# Reshaping a minibinder for nucleoid-associated protein A2103_04825

The target is nucleoid-associated protein A2103_04825, from unclassified Gammaproteobacteria.

Target sequence: MPNMQELMEKAKEMQKQMQVAQQEITSITVIGKSGGGLVEVHMSGAYRVLRTIISDKIISDKGMVEDLVTAAFNHASDQVASRTKDKMMQLAKTLNLPEGTAETSA

Starting binder: SDEVYEKYGLDPDVAEELREIVDEIDVQPENVDDYFTEVIKAYGKAPKLIQRLMRQGRPDQGQAVFAAFNELSDQAIAEFINN

This is the structural model for those sequences.
């Protein structure tokens, strides 16, 4: 039974594709927005904030700044999570993995 | 390994949750497809943990989970290939 060598080769190919997917995710940049664009948070696929931009229109309203920065941050992190999930679903299809890797309910 | 959880300074509650996610990768699967199916499922669960930490005002823990999970999954896959 030559299945051990075949299994190893298949596993190494899948490992390589997982590593590529991890690199692609890390390279993603998203923009979280709140207040119709009054606050923007730019975030990498590694969940690192790259820049925060706050409109001069709200800078004197401490409570609004706090709320909108929080909302923009959460919007950015949600986008990273969504982009990660999308990439993993595409990877499962590329690897021809069983339906069990895709979500079965919406 | 346990060293990764200490390396990234994960709080005990966070480390326990991450360990549960990673333990699903380390089960003994029947074939390679089943193994990588579990790996991909774990990649779907880790972002949910991170999102919760971000919303709890614990972003350092969220970033630590991202880094730790990537290292732990790489270790698990390497062990699977070498067995």
């Amino acid at each position: 039974m030559p299945n051990m060598q075949e299994l190893m080769e298949k596993a190494k190919e899948m490992q390589k594709q997982m590593q590529v997917a991890q690199q692609e995710i890390t390279s993603i940049t998203v923009i979280g927005k709140s207040g119709g664009g009054l606050v923007e948070v730019h975030m990498s696929g590694a969940y690192r904030v790259l820049r925060t931009i706050i409109s001069d229109k709200i800078i004197s309203d401490k409570g609004m700044v706090e709320d909108l920065v929080t909302a923009a941050f959460n919007h950015a992190s949600d986008q990273v999570a969504s982009r990660t999930k999308d990439k993993m679903m595409q990877l499962a299809k590329t690897l021809n993995l069983p339906e069990g890797t895709a979500e079965t309910s919406a | 390994s346990d060293e990764v959880y200490e390396k990234y300074g994960l709080d005990p509650d966070v480390a326990e949750e991450l360990r549960e996610i990673v333990d699903e990768i380390d089960v003994q699967p029947e074939n390679v497809d089943d193994y990588f199916t579990e790996v991909i499922k774990a990649y779907g669960k880790a972002p949910k943990l991170i999102q919760r930490l971000m919303r709890q005002g614990r972003p350092d823990q969220g970033q630590a989970v991202f880094a730790a999970f990537n290292e732990l999954s790489d270790q698990a896959i390497a062990e699977f290939i070498n067995n």

All structures and effects on binding here are computed, and none has been tested experimentally.

## Candidate 1: Q51E/Q63E/D74N/I77V

The Q51E/Q63E/D74N/I77V change is predicted to hurt binding badly. No reliable complex emerges, so the starting design remains the parent. There, binder Q51 hydrogen-bonds to target D78, and Q63 to the backbone of target Y47. Glutamate cannot donate such bonds and may repel D78, though the replacements at 74 and 77, facing target Q22 and Q15, could also contribute.

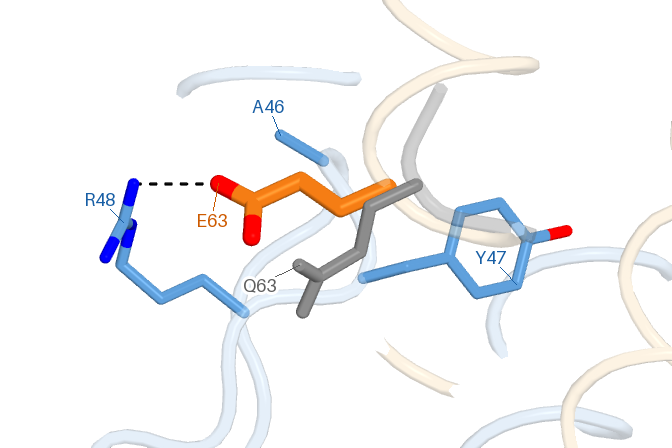
Q63E beside target A46, Y47 and R48, with the old side chain gray, the new one orange and target residues blue. The close-ups each come from a single predicted structure, whose polar contacts are dashed; some don't hold up in repeat predictions, and the text doesn't count them.

## Candidate 2: K48E/F66H

Benchmarked against the parent, K48E/F66H ranks higher for predicted binding. Binder K48 had no consistent partner, whereas glutamate forms a salt bridge with target K85, plausibly benefiting from the charge reversal. Histidine at 66 keeps phenylalanine's contacts with target A46 and Y47 but loses G45. Either replacement could be responsible, and both carry forward.

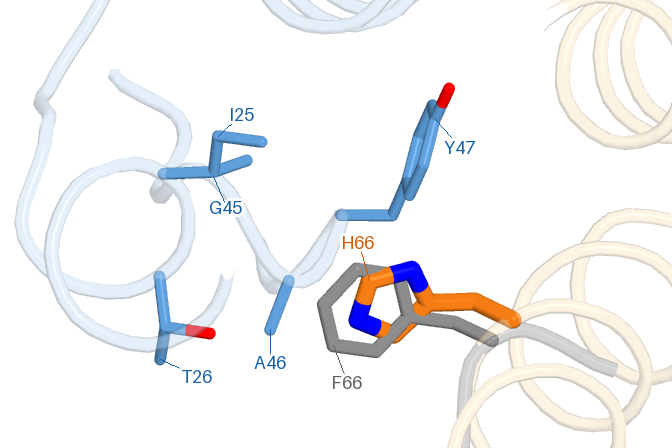
F66H near target G45, A46 and Y47.

## Candidate 3: T37S/G44L

It seems that T37S/G44L, placed in the parent, is favorable to modeled binding. Serine stays against target T101 and adds a hydrogen bond to it. In the binder's third helix, G44 only grazed target K85, while leucine reaches K85, M89 and A102. Filling that space with a helix-friendly hydrophobic residue may help, as may the new bond. This becomes the parent.

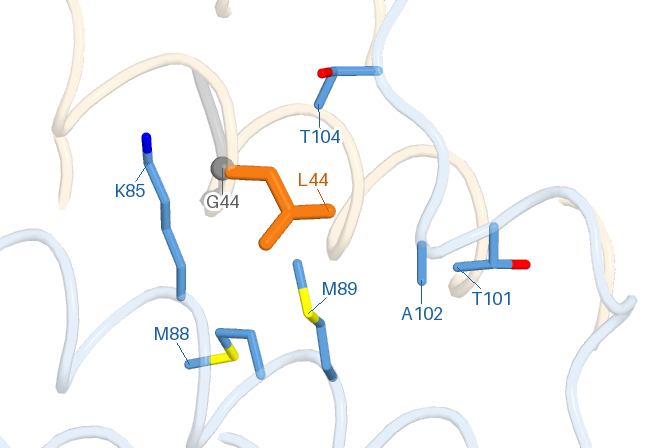
G44L among target K85, M88, M89 and A102.

## Candidate 4: F36D/L44M

Put simply, F36D/L44M is expected to make this binder stick much less tightly. The model finds no dependable arrangement. Binder F36 lay against target A11, M14, Q15 and M18, a largely nonpolar helix face where aspartate would be costly to bury. That is the likelier culprit, but L44M is not tested alone.

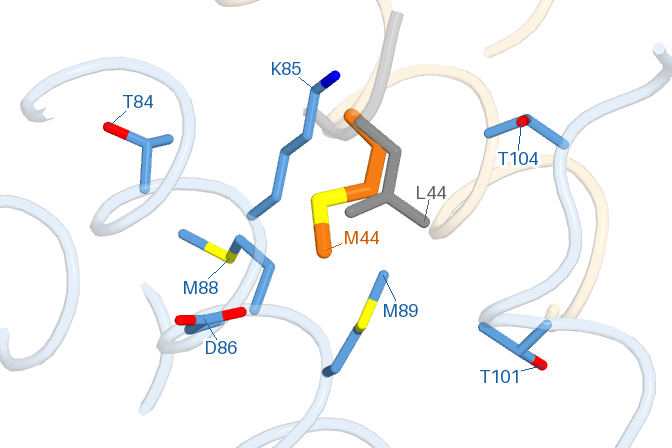
L44M near target K85, M88 and M89, with the variant laid onto the parent's pose.

## Candidate 5: I40K/I77V

The I40K/I77V change sharply hurts predicted binding, again leaving no trustworthy complex. Binder I40 nestled among target M18, M88, L91, A92, L97 and T101, and lysine would bring a charge into this greasy pocket. I77V, which shortens a side chain touching target Q15, has now appeared in two steep declines and cannot be cleared.

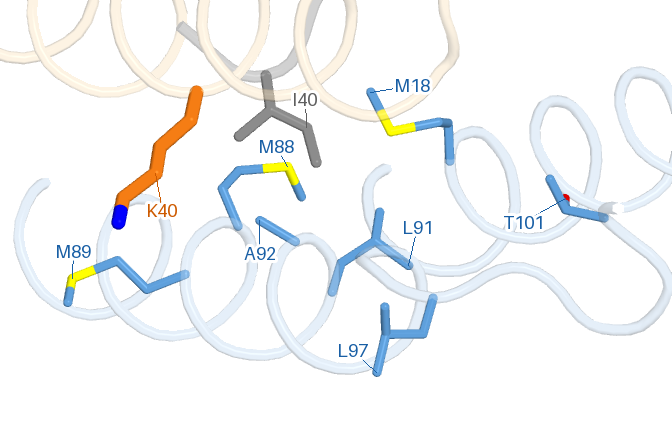
I40K among target M18, M88, L91, A92 and L97.

## Candidate 6: V32L/Y43M/I50V/R55L

Compared with the parent, V32L/Y43M/I50V/R55L ranks far lower for predicted binding. Methionine at 43 gives up tyrosine's hydrogen bond to target Q22 and its contact with M18, which may be costly. Elsewhere, binder L32 extends beyond target A11 to L7 and K10, V50 retains target Y47, and L55 finds target F73. The added contacts evidently do not compensate.

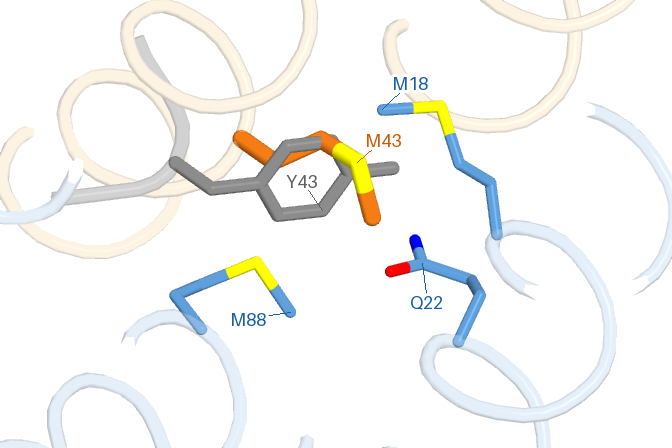
Y43M beside target M18, Q22 and M88.

## Candidate 7: D33P/I50Q/R55K/N70M

D33P/I50Q/R55K/N70M appears strongly unfavorable to modeled binding. Proline removes binder D33's salt bridge to target K10 and only brushes L97, and the bond from binder Y43 to target Q22 disappears. These losses may outweigh the gains: Q50 bonds to the backbone of target A46, K55 pairs with target D78, and M70 touches target Q22.

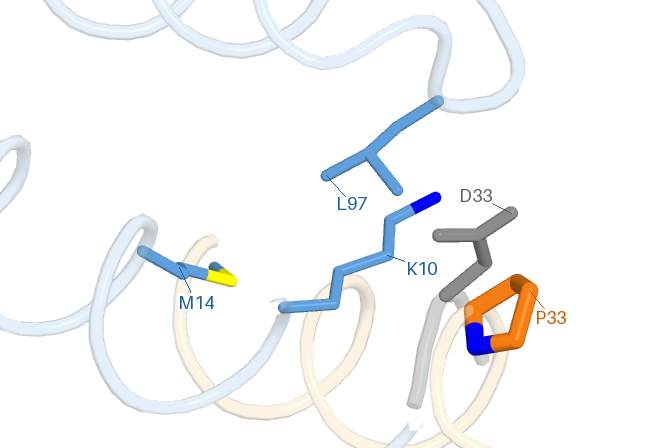
D33P near target K10, M14 and L97.

## Candidate 8: F36L/L44F

In short, F36L/L44F is predicted to loosen the binder's grip greatly. Leucine at 36 keeps target M14 but trades A11, Q15 and M18 for K10 and L97. Phenylalanine at 44 keeps leucine's partners and adds target M88. Both candidates lacking F36 fare poorly, suggesting its ring matters, although both also alter L44.

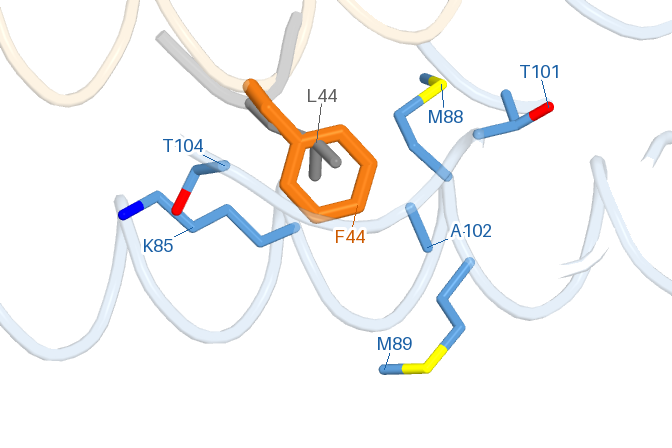
L44F among target K85, M88, M89 and A102.

## Candidate 9: D33W/Y43L/Q51N/P59Y

The D33W/Y43L/Q51N/P59Y change is computed to hurt binding severely, and no convincing complex forms. Tryptophan cannot reproduce the salt bridge to target K10, nor leucine the hydrogen bond to target Q22. Asparagine shortens the reach toward target D78, and tyrosine adds bulk beside target F73. Any of these could matter.

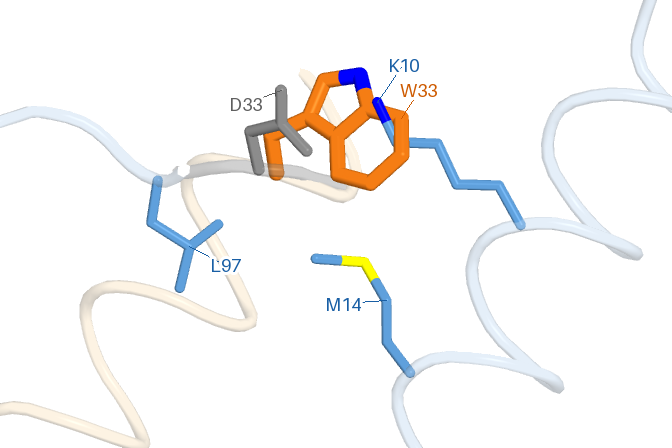
D33W near target K10, M14 and L97, with the variant laid onto the parent's pose.

## Candidate 10: V32L/I40V/K41V/E48V

Set against the parent, V32L/I40V/K41V/E48V ranks much lower for predicted binding. Valine at 40 retains only target T101, apparently too short to fill isoleucine's pocket. Binder V48 also forfeits the salt bridge to target K85. V41 still touches target T101, and L32 adds target K10 and M14, so the losses at 40 and 48 are the more obvious suspects.

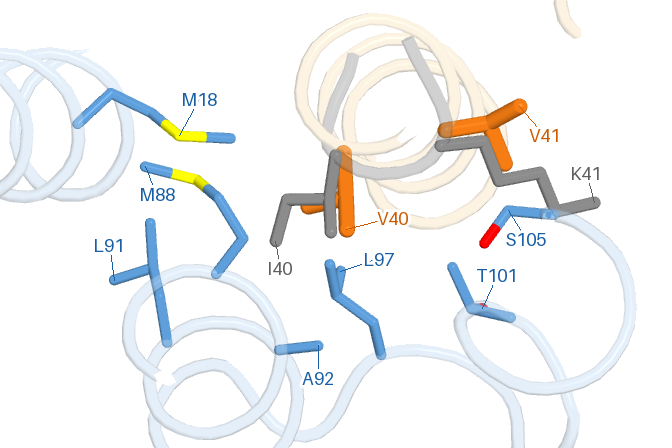
I40V and K41V near target M88, L91, A92, L97 and T101.

## Candidate 11: E48D/P59L

It seems that E48D/P59L is inconsequential for predicted binding. Aspartate preserves the salt bridge to target K85 despite its shorter reach, and leucine touches target F73 just as proline did. Both positions appear to allow some latitude, but the parent keeps E48 and P59.

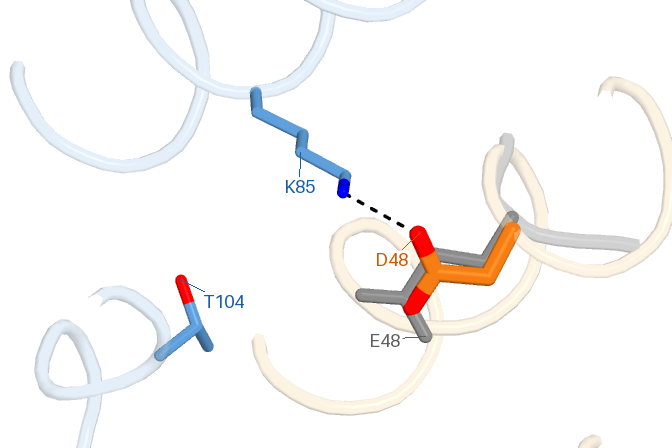
E48D beside target K85 and T104.

## Candidate 12: Q63E/I81F

Put simply, Q63E/I81F makes the modeled binder hold on far less tightly. Glutamate at 63 touches target R48 but abandons Y47, including the backbone hydrogen bond. Phenylalanine at 81 keeps target A11, K12 and Q15 and adds M8. This second poor showing with Q63E suggests the glutamine amide matters, though neither candidate isolates it.

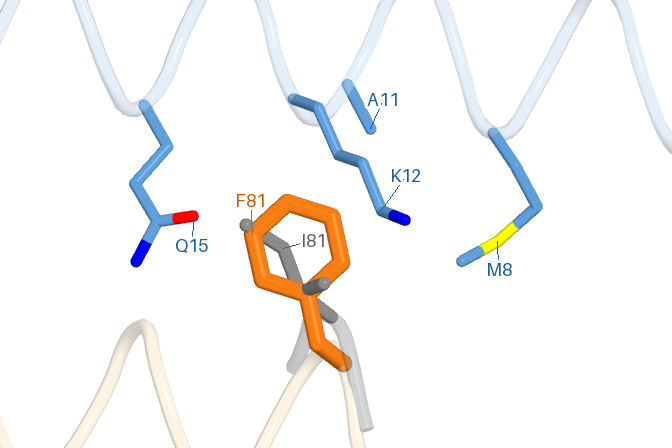
I81F beside target M8, A11, K12 and Q15.

## Candidate 13: L44W/S73H/D74H/A78V

The L44W/S73H/D74H/A78V change greatly hurts predicted binding. Tryptophan loses target M89 despite its size, perhaps fitting less well than leucine. On the binder's fourth helix, H74 gives up aspartate's hydrogen bond to target Q22, H73 reaches target M18, and V78 finds no lasting partner. With every replacement adding bulk, crowding is one possible cause.

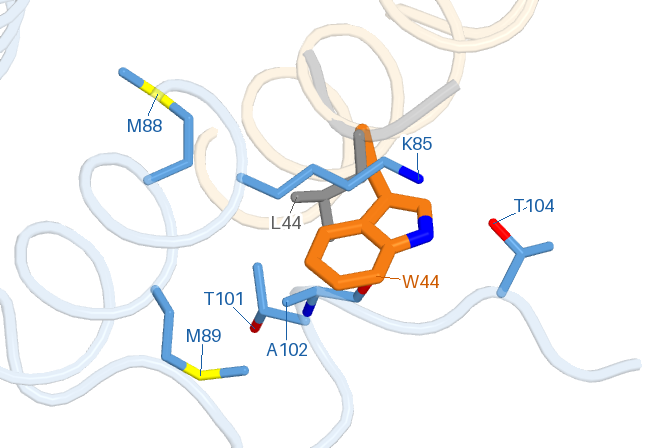
L44W among target K85, M88, M89 and A102.

## Candidate 14: V32Q/L44F/N70E/I77V

Measured against the parent in the model, V32Q/L44F/N70E/I77V ranks far lower for binding. Binder Q32 adds target L7, F44 adds target M88 and T104, E70 meets target Q22, and V77 keeps target Q15. Binder F36 and P47 slip from target Q15 and K85, respectively, but the contacts do not really explain so large a decline.

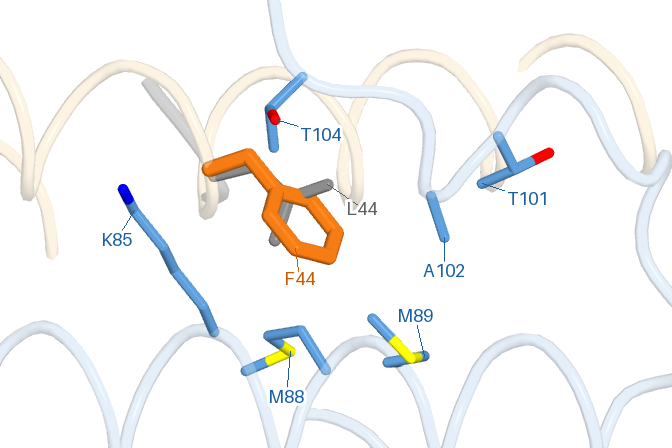
L44F near target K85, M88, M89 and T104.

## Candidate 15: V32P/D33K/Y43N/P47V

V32P/D33K/Y43N/P47V looks favorable to predicted binding. Proline at 32 touches target L7 as well as A11. Lysine at 33 surrenders the salt bridge to target K10, but lies along M14, N96 and L97 and bonds to the N96 backbone. Asparagine at 43 preserves the hydrogen bond to target Q22, which the earlier methionine and leucine could not supply. Valine at 47 keeps target A81, T84 and K85, and may suit the helix better than proline.

The binder also loses the E48 salt bridge to target K85 and the D74 bond to target Q22, so these seem dispensable here, as does D33's bridge. No single replacement can take the credit, and all four enter the new parent.

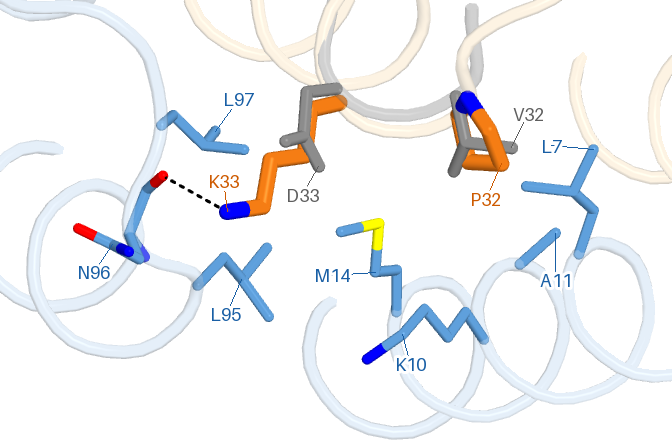
D33K and V32P near target L7, A11, M14, N96 and L97.

## Candidate 16: P32R/I50M

Simply put, P32R/I50M is expected to make the binder stick much less tightly. Arginine only skims target L7 and A11, where proline sat snugly, while methionine retains target Y47. Binder K33, S37 and I40 also lose contact with target M14, T101 and L97, respectively. A long, charged side chain at 32 may unsettle this end of the interface, though I50M could contribute.

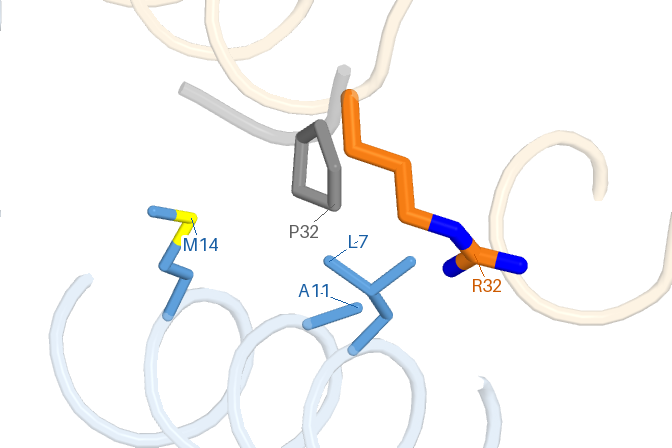
P32R beside target L7, A11 and M14.

## Candidate 17: K33I/I40F

The K33I/I40F change is predicted to hurt binding heavily. The binder shifts on the target: I33 leaves the N96 loop for target Q22 and T84, and F40 leaves the hydrophobic pocket for target M14. Binder N43 loses its bond to target Q22. Phenylalanine may be too bulky for the pocket, and isoleucine cannot make lysine's hydrogen bond. Neither is kept.

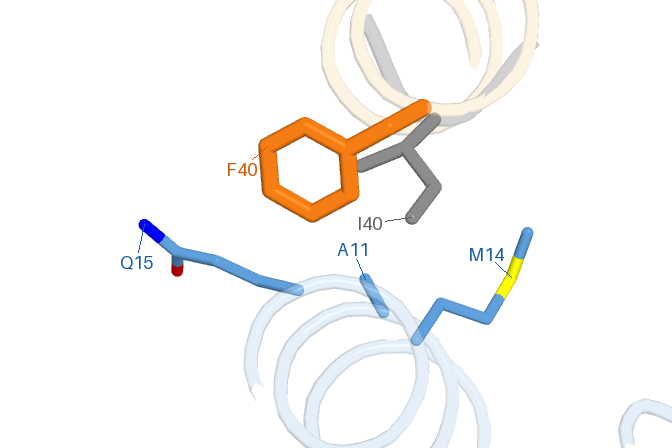
I40F near target A11, M14 and Q15, with the parent laid onto the new pose.

## What this target wants

Candidate 15 is the best design overall, with a confidently modeled interface and far better predicted binding than the start. It carries V32P/D33K/T37S/Y43N/G44L/P47V/K48E/F66H.

Final binder: SDEVYEKYGLDPDVAEELREIVDEIDVQPENPKDYFSEVIKANLKAVELIQRLMRQGRPDQGQAVHAAFNELSDQAIAEFINN

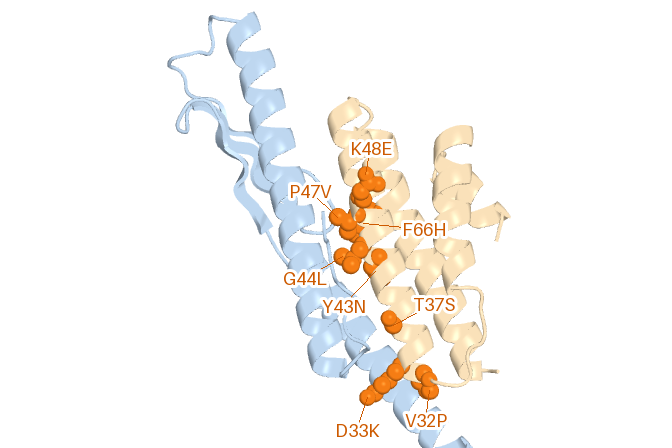
The final complex, with the target pale blue, the binder pale orange and side chains that differ from the start as orange spheres.

Since replacements always came in groups, preferences at single positions are inferences. The predictions favor a well-fitted hydrophobic core on the binder's third helix: aromatic F36 against target A11, M14 and Q15, I40 among target M88, L91, A92 and L97, and L44 against target K85, M88 and A102. Every candidate replacing F36, I40 or L44 fares much worse. Nearby, compact residues suit positions 32 and 47, while I50 and M54 rest against target Y47.

Around that core, the models favor hydrogen-bonding side chains: binder K33 to the target N96 backbone, S37 to target T101, N43 to target Q22, Q51 to target K85, and Q63 to the target Y47 backbone. Binder R55 pairs with target D78, and I77 and I81 cover target Q15.

The predictions argue against charge at binder positions 36, 40 and 63, resizing I40, large rings at 44, longer side chains at 32, and a purely hydrophobic residue at 43. Extra contacts alone do not promise tighter predicted binding: this target seems to reward side chains that fit their space and keep their polar partners.